Changing a minibinder against a phage tail terminator-like protein

The surface covered by the binder consisted of a helix near the target's N-terminus and the long, proline-rich loop that follows it. The target was a phage tail terminator-like protein from Brevundimonas, possibly just one domain of it, and the binder was a helical miniprotein of 93 residues.

Target sequence: MQKVTDALLSRVGSLVLSPALPVAYPGLSFTPPAGGKYLTAEVFYNAPRWEGATSGRMDQGLLQITVVWPKGVATIQPITVADAVRSHFAKGTELFSNGRKVTVSQEPRIATPLIEDSRTLVPVTIPWVSA

Starting design: SRRRRRDLKRLLREAKELIREYERVASPKSVNSPTFRRHKFVYNNLTNNLASGDLDDEQAELFRRQAKQLIRDLRRLLRRARRRRRRRRRRRR

The predicted pose of the binder on its target:
């Protein structure tokens, strides 16, 4: 599980976006920028997939990258950023950490923007598998 | 501005030195810990964005602040690692 998280977050570290945005990594201190534009990343683990009496255990889950944007700005802006994130994690992308392979198993899904009191969130959900 | 980008480069050099020192001082388990590896991911992201060359003044200031936070966190980790190393040396004797 730690190797899977490392592979996914290492790939997040290679993101270079226009405009350039800071990333809040899970478990680290992060101060939101005054302009209110940034990304968050979280890794979720689902139950292992069981396909009968398979000899190979397959871990699976989601990487969620959320585009955070200030309220009152056209939603096309954070959606355009979310699309760049989706392209960075295209289906079939293979990632490696310490001998563990992680594969993006499905095209990432960009969710409908979530409107909060002071900000807009655009979640990008990236399914992964690892054997 | 050029000054802010130059300051960011200096901060990232300091962060790199702290990362390398932590790798020398800390136990193999600590070096491979999620916490330390996530700090390296932050360092890599900042370095990649600086290398792109497209940072305006606001972005450069934003990343400069993130680099300062990274340095503070790495210094904290390094102090802890040095204390653990000293305790291990005392117990062996």

All structures and outcomes here came from computer prediction rather than measurement, and real binding may differ. Each step changed the best design so far and was compared with it. The starting design had no reliably predicted position on the target.

1. R37Q with N48Q was predicted to be worse than the starting design. Both changes lay in binder helix 3, one removing a positive charge and the other lengthening an amide side chain. Neither design could be placed with confidence, so no contacts explained the difference. The starting design was retained.

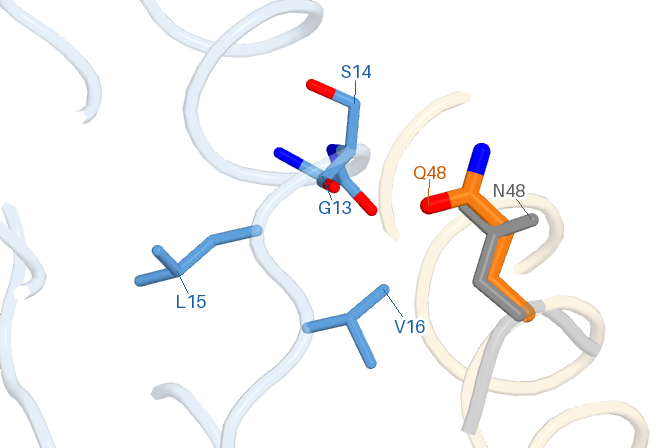
N48Q near target G13, S14, L15 and V16, with the old side chain in gray, the new one in orange and target residues in blue, as in all close-ups. Each close-up shows one of several predicted models, with close polar atoms joined by dashes; the text counts only contacts that most of the models share.

2. Following P34A and N48K, also in helix 3, predicted binding was enhanced. The binder now had a defined position, although A34 made no consistent contact and K48 only grazed target G13, S14 and V16. Removing a proline may have steadied the helix, or the lysine may have helped; the step could not separate them. Both were carried forward.

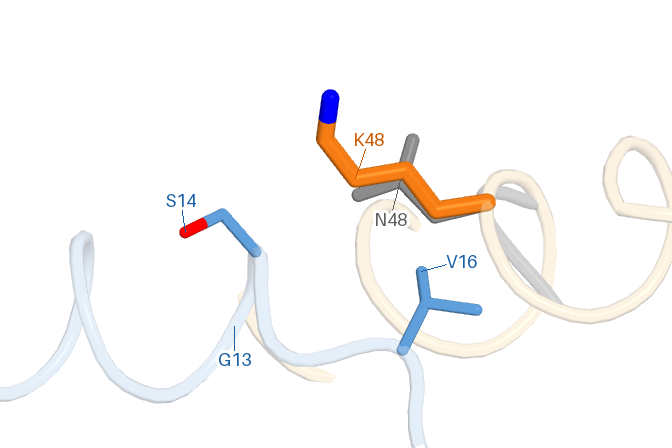
N48K beside target G13, S14 and V16.

3. Put simply, R38Y with K48E made the binder stick far less tightly in the model. Binder R38 had rested against target L9 and L28 and hydrogen-bonded to the P26 backbone, a dual role suited to arginine's long stem and polar tip. K48 had been at the fringe. The variant could no longer be placed reliably, perhaps because of the rigid tyrosine ring, the charge reversal or both, and it was dropped.

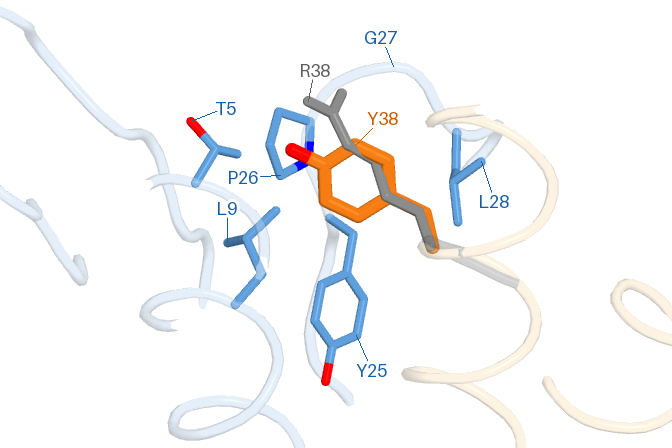
R38Y, overlaid on the earlier design's pose, among target T5, L9, Y25, P26, G27 and L28.

4. Q69D, in helix 4, was computed to be highly favorable. The glutamine had simply leaned on target S29. The aspartate lay against S29 and F30 and hydrogen-bonded to both the backbone and side chain of T31. Nearby, binder Q66 gained contact with F30, and binder D73 formed hydrogen bonds to the backbone and side chain of S29. A short carboxylate readily accepts bonds from backbone NH and hydroxyl groups, and it probably helped seat the helix against this loop. The change was kept.

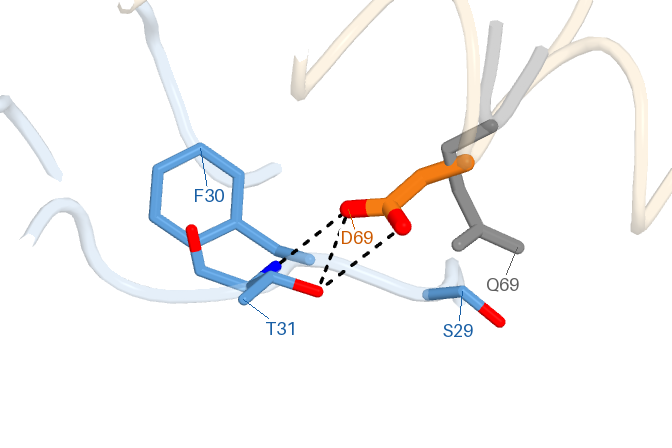
Q69D with target S29, F30 and T31.

5. The combination of V42A, K48E and Q66M was predicted to be far worse than the best design so far. Binder V42 had touched target Y25, while Q66 had hydrogen-bonded to the V23 backbone and rested on F30. The variant had no dependable placement. Methionine cannot replace that amide bond, but K48E had also been part of step 3, so the cause remained uncertain. None was kept.

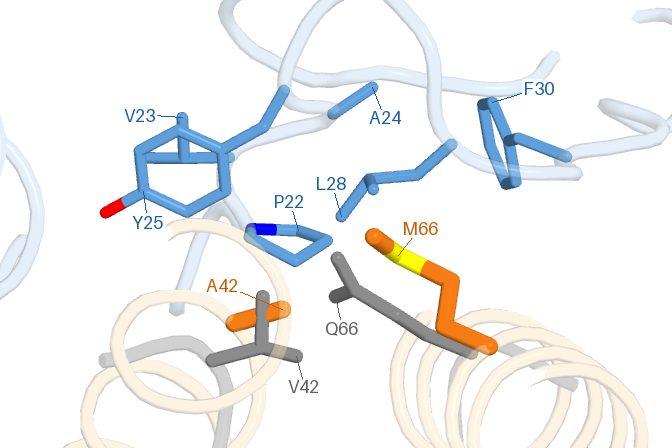
Q66M and V42A with target P22, V23, A24, Y25, L28 and F30.

6. After Y43H in helix 3 and R65Q in helix 4, modelled binding improved. Position 43 had no lasting target contact with either side chain. At 65, arginine had only brushed target T31, whereas glutamine settled against it. The shorter, neutral side chain may have fitted better, though an indirect effect of H43 was also possible. Both went forward.

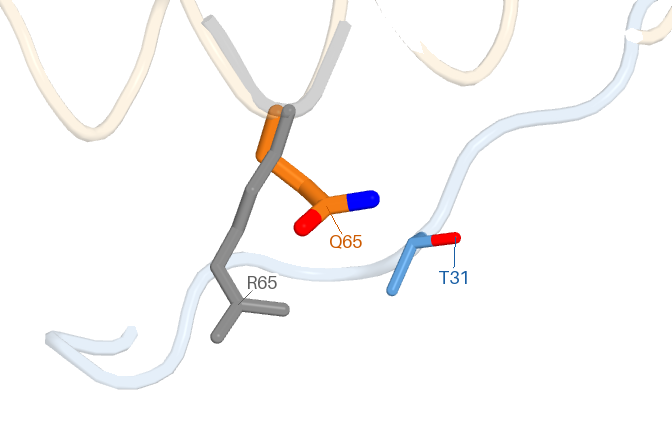
R65Q beside target T31.

7. Q59E, in helix 4, was expected to loosen the binder's hold. The glutamine had lightly touched target P19 and A20, and the glutamate lay against A20 and hydrogen-bonded to its backbone. These closer contacts did not explain the decline, a reminder that an added hydrogen bond need not improve a design. Q59 was retained.

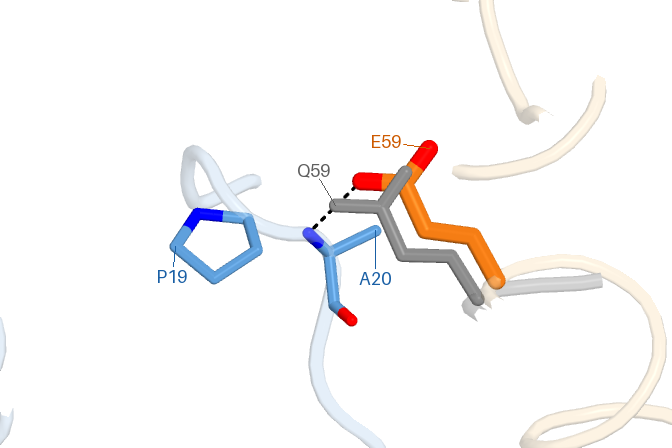
Q59E near target P19 and A20.

8. A34E, R38Q and F63I together were strongly unfavorable in the prediction. Binder A34 had by now been resting on target Q2, R38 had spanned L9, P26 and L28, and F63 in helix 4 had covered A20, L21 and P22. The variant could not be positioned with confidence. Shortening the arginine and removing an aromatic ring from a nonpolar patch were both plausible causes, as was the new charge. All were discarded.

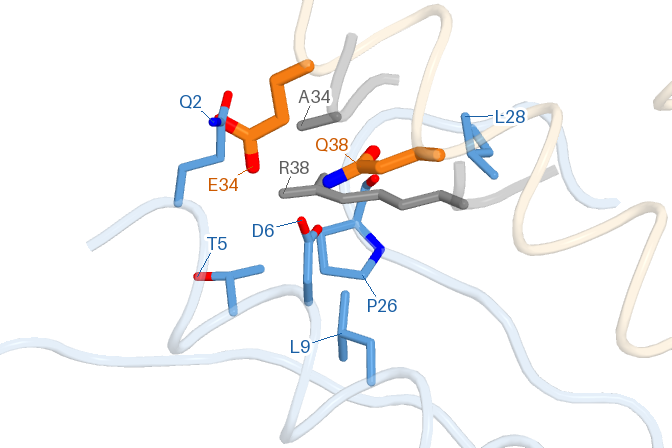
R38Q and A34E with target Q2, T5, D6, L9, P26 and L28.

9. Against the best design so far, N49Q, Q59R and L62R gave far worse predicted binding. Position 49, in helix 3, exchanged its contact with target V16 for a faint one with A20. In helix 4, R59 lay on P19, and R62 kept leucine's contacts with P22 and P33 while adding a hydrogen bond to the A20 backbone. However, binder N45 lost its bond to the L15 backbone, and Q66 left F30. The longer side chains may have shifted the binder, and they were not kept.

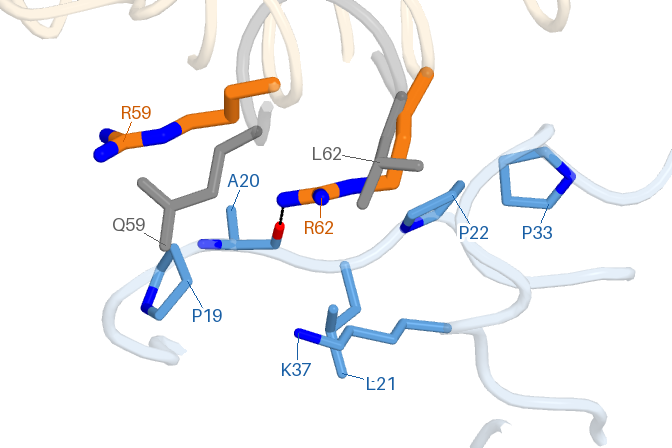
L62R and Q59R with target P19, A20, L21, P22, P33 and K37.

10. Following N45H, in helix 3, predicted binding was essentially unaltered. Asparagine had touched target G13 and hydrogen-bonded to the backbones of G13 and L15. Histidine kept only the L15 bond but lay against G13, L15, P22 and V23. Binder R37 also met target D6, and N49 bonded to the L15 backbone. Broader packing may have offset the lost bond. N45 stayed.

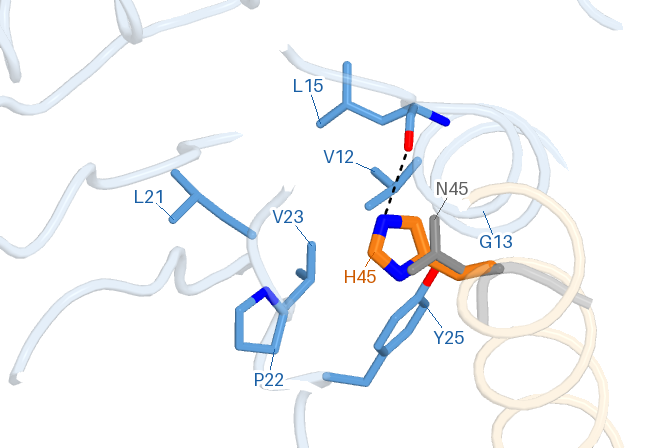
N45H among target V12, G13, L15, L21, P22, V23 and Y25.

11. H39E with D69E made the modelled binder hold on far less tightly. Position 39, in helix 3, touched target L28 either way. E69 preserved the hydrogen bonds to T31 but no longer packed against S29 or T31. Binder Q66 lost F30 and D73 lost its bond to the S29 backbone, undoing gains from step 4. Glutamate's extra carbon may have held the helix away, although a charge beside L28 could also have been costly. Both were dropped.

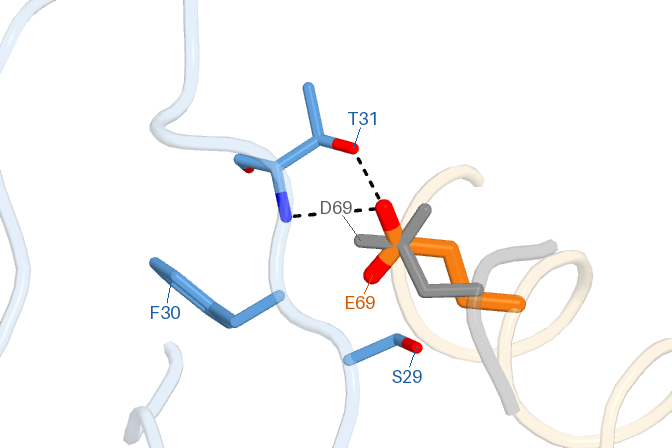
D69E with target S29, F30 and T31.

12. For R38L with S52Q, both in helix 3, the computed effect was very unfavorable. Leucine kept the contacts with target L9 and L28 but could not hydrogen-bond to P26, and Q52 lost serine's light touch on V16. Binder F41 gained contact with G13, while N45 lost its L15 bond and N49 left V16. This suggested that nonpolar packing alone was insufficient at 38, though S52Q may have contributed. Neither was kept.

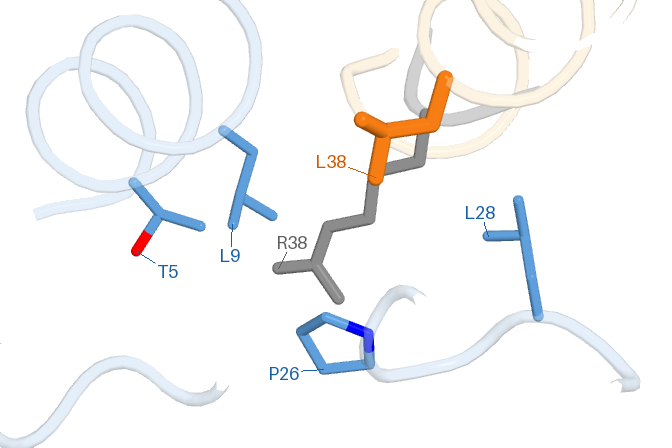
R38L with target T5, L9, P26 and L28.

13. E17R was predicted to be about equivalent to the best design so far. This position, in binder helix 1, made no regular contact with the target before or after, which probably explained why reversing its charge mattered little. E17 was left in place.

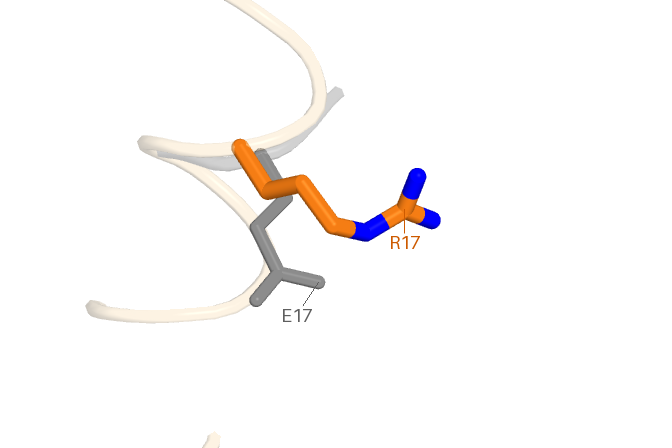
E17R, with no target residue close enough to be drawn.

14. With E58F, Q59W and Q66I, all in helix 4, predicted binding fell sharply. Binder E58 had formed a salt bridge with target K37, Q59 had skimmed P19 and A20, and Q66 had engaged the V23 backbone and F30. No reliable placement remained. As in step 5, a nonpolar side chain at 66 could not supply the backbone hydrogen bond, but the bulky new rings might also have interfered. The variant was set aside.

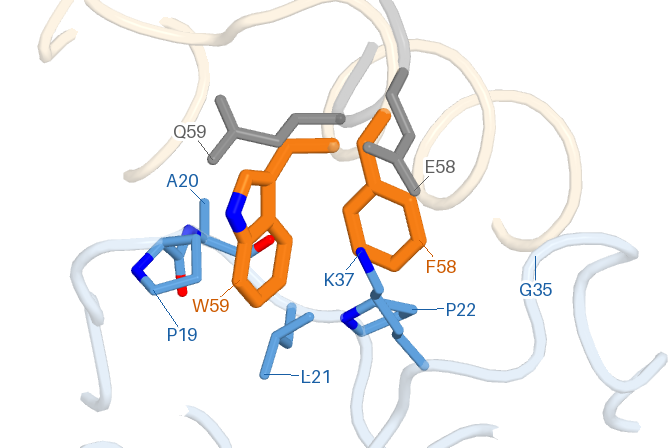
Q59W and E58F, overlaid on the earlier design's pose, with target P19, A20, L21, P22, G35 and K37.

15. In short, E58Y left the binder sticking about as before in the model. The salt bridge to target K37 gave way to tyrosine packing on G35. The charge pair therefore seemed replaceable, and its loss alone was unlikely to account for step 14. E58 was retained.

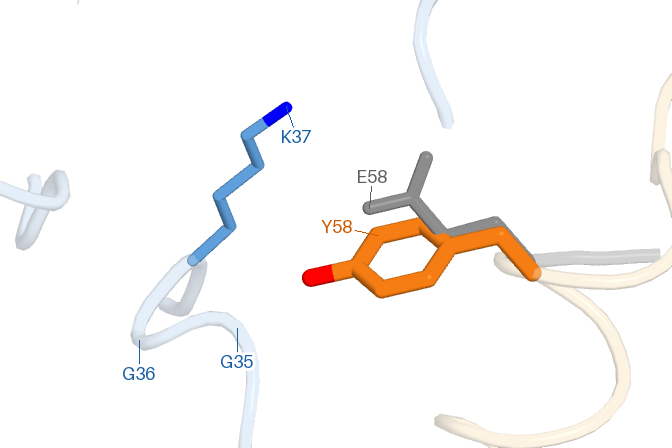
E58Y near target G35, G36 and K37.

16. L55Y with E58Q was computed to be unfavorable. Position 55, in the loop before helix 4, only grazed target A20 with either residue. Q58 traded the K37 salt bridge for a hydrogen bond to the G35 backbone. Binder K48 gained contact with S14, and N49 moved from V16 to A20 and the L21 backbone, while Q65 lost T31 and D69 lost F30. Given step 15, this rearrangement seemed a likelier cause than the missing salt bridge. Neither change was adopted.

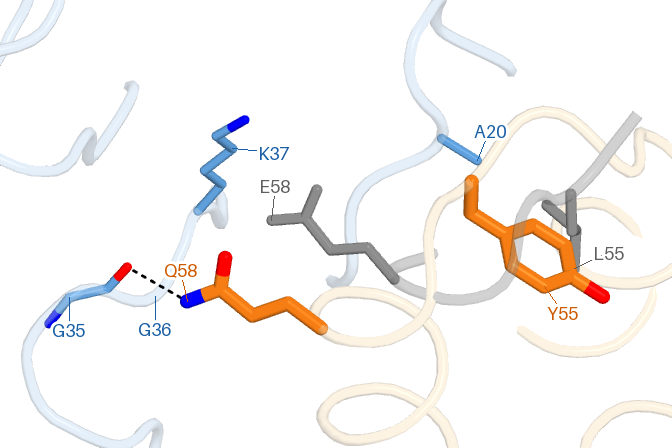
E58Q and L55Y with target A20, G35, G36 and K37.

17. F41I with N49Y, in helix 3, came out roughly level with the best design so far in predicted binding. Isoleucine covered target D6, L9 and S10 as phenylalanine had, suggesting that this spot did not require a ring. Y49 rested on A20 instead of V16. Binder N45 switched its hydrogen bonds from the G13 and L15 backbones to Y25 and the L9 backbone, and Q66 lost F30. Those particular contacts thus appeared exchangeable. The changes were not carried forward.

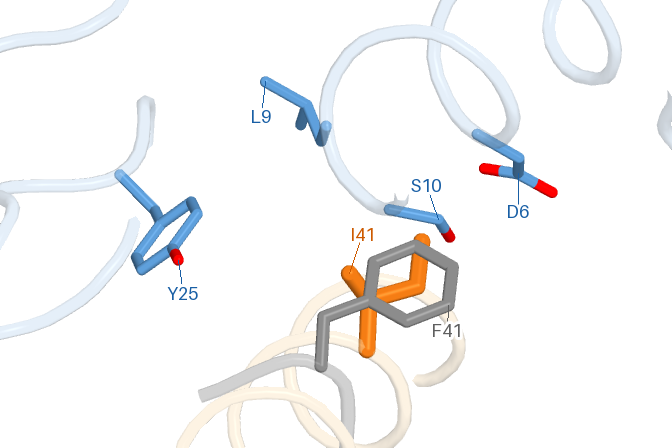
F41I with target D6, L9, S10 and Y25.

18. Following V42A, Q59E and L62A, predicted binding was enhanced. Despite their smaller size, A42 still touched target Y25 and A62 still touched P22 and P33. E59 lay against P19 and A20 and hydrogen-bonded to the A20 backbone, and binder N49 gained a bond to the L15 backbone. Q59E alone had been unfavorable in step 7, so the setting mattered: the alanines may have let the helices sit closer, though neither was tested alone. All three were kept.

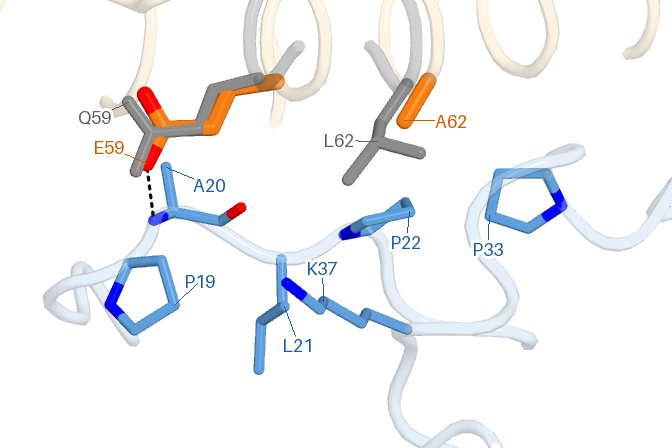
L62A and Q59E with target P19, A20, L21, P22, P33 and K37.

The design from step 18 was the best overall, with a confidently modelled interface and far better predicted binding than the start. It carried P34A, V42A, Y43H, N48K, Q59E, L62A, R65Q and Q69D.

Final design: SRRRRRDLKRLLREAKELIREYERVASPKSVNSATFRRHKFAHNNLTKNLASGDLDDEEAEAFRQQAKDLIRDLRRLLRRARRRRRRRRRRRR

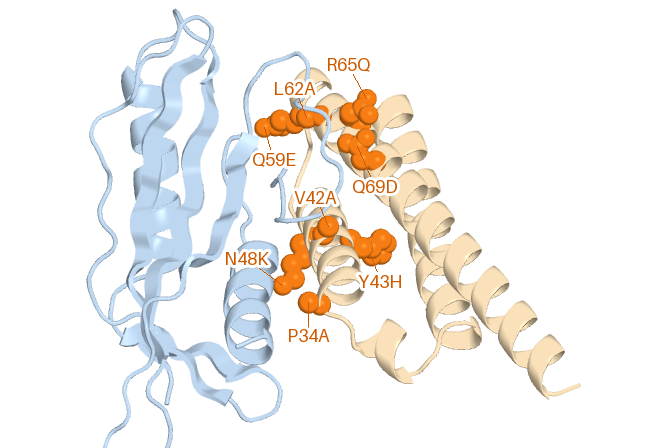
The whole final complex, with the target in pale blue, the binder in pale orange and side chains that differ from the start as orange spheres.

The predictions favored a binder that paired polar side chains with the target's exposed backbone and packed closely around them. In helix 4, the clearest preference was a short carboxylate, D69, facing target S29, F30 and T31, supported by D73 and Q65. Binder Q66 offered an amide to the V23 backbone, and F63 covered the nonpolar stretch from A20 to P22. In helix 3, R38 combined packing on L9 and L28 with a bond to P26. Position 41 accepted a large nonpolar residue, aromatic or branched, and position 45 an asparagine or histidine able to hydrogen-bond near L15. Alanines at 42 and 62 were favored together with E59, whereas the salt bridge from binder E58 to target K37 appeared optional.

The predictions argued against E59 without those alanines. They also disfavored replacing R38 or F63, making position 66 nonpolar, lengthening D69, placing glutamate at 48, or crowding the target's P19 to P22 stretch with arginine or tryptophan, although each of these was seen only alongside other changes.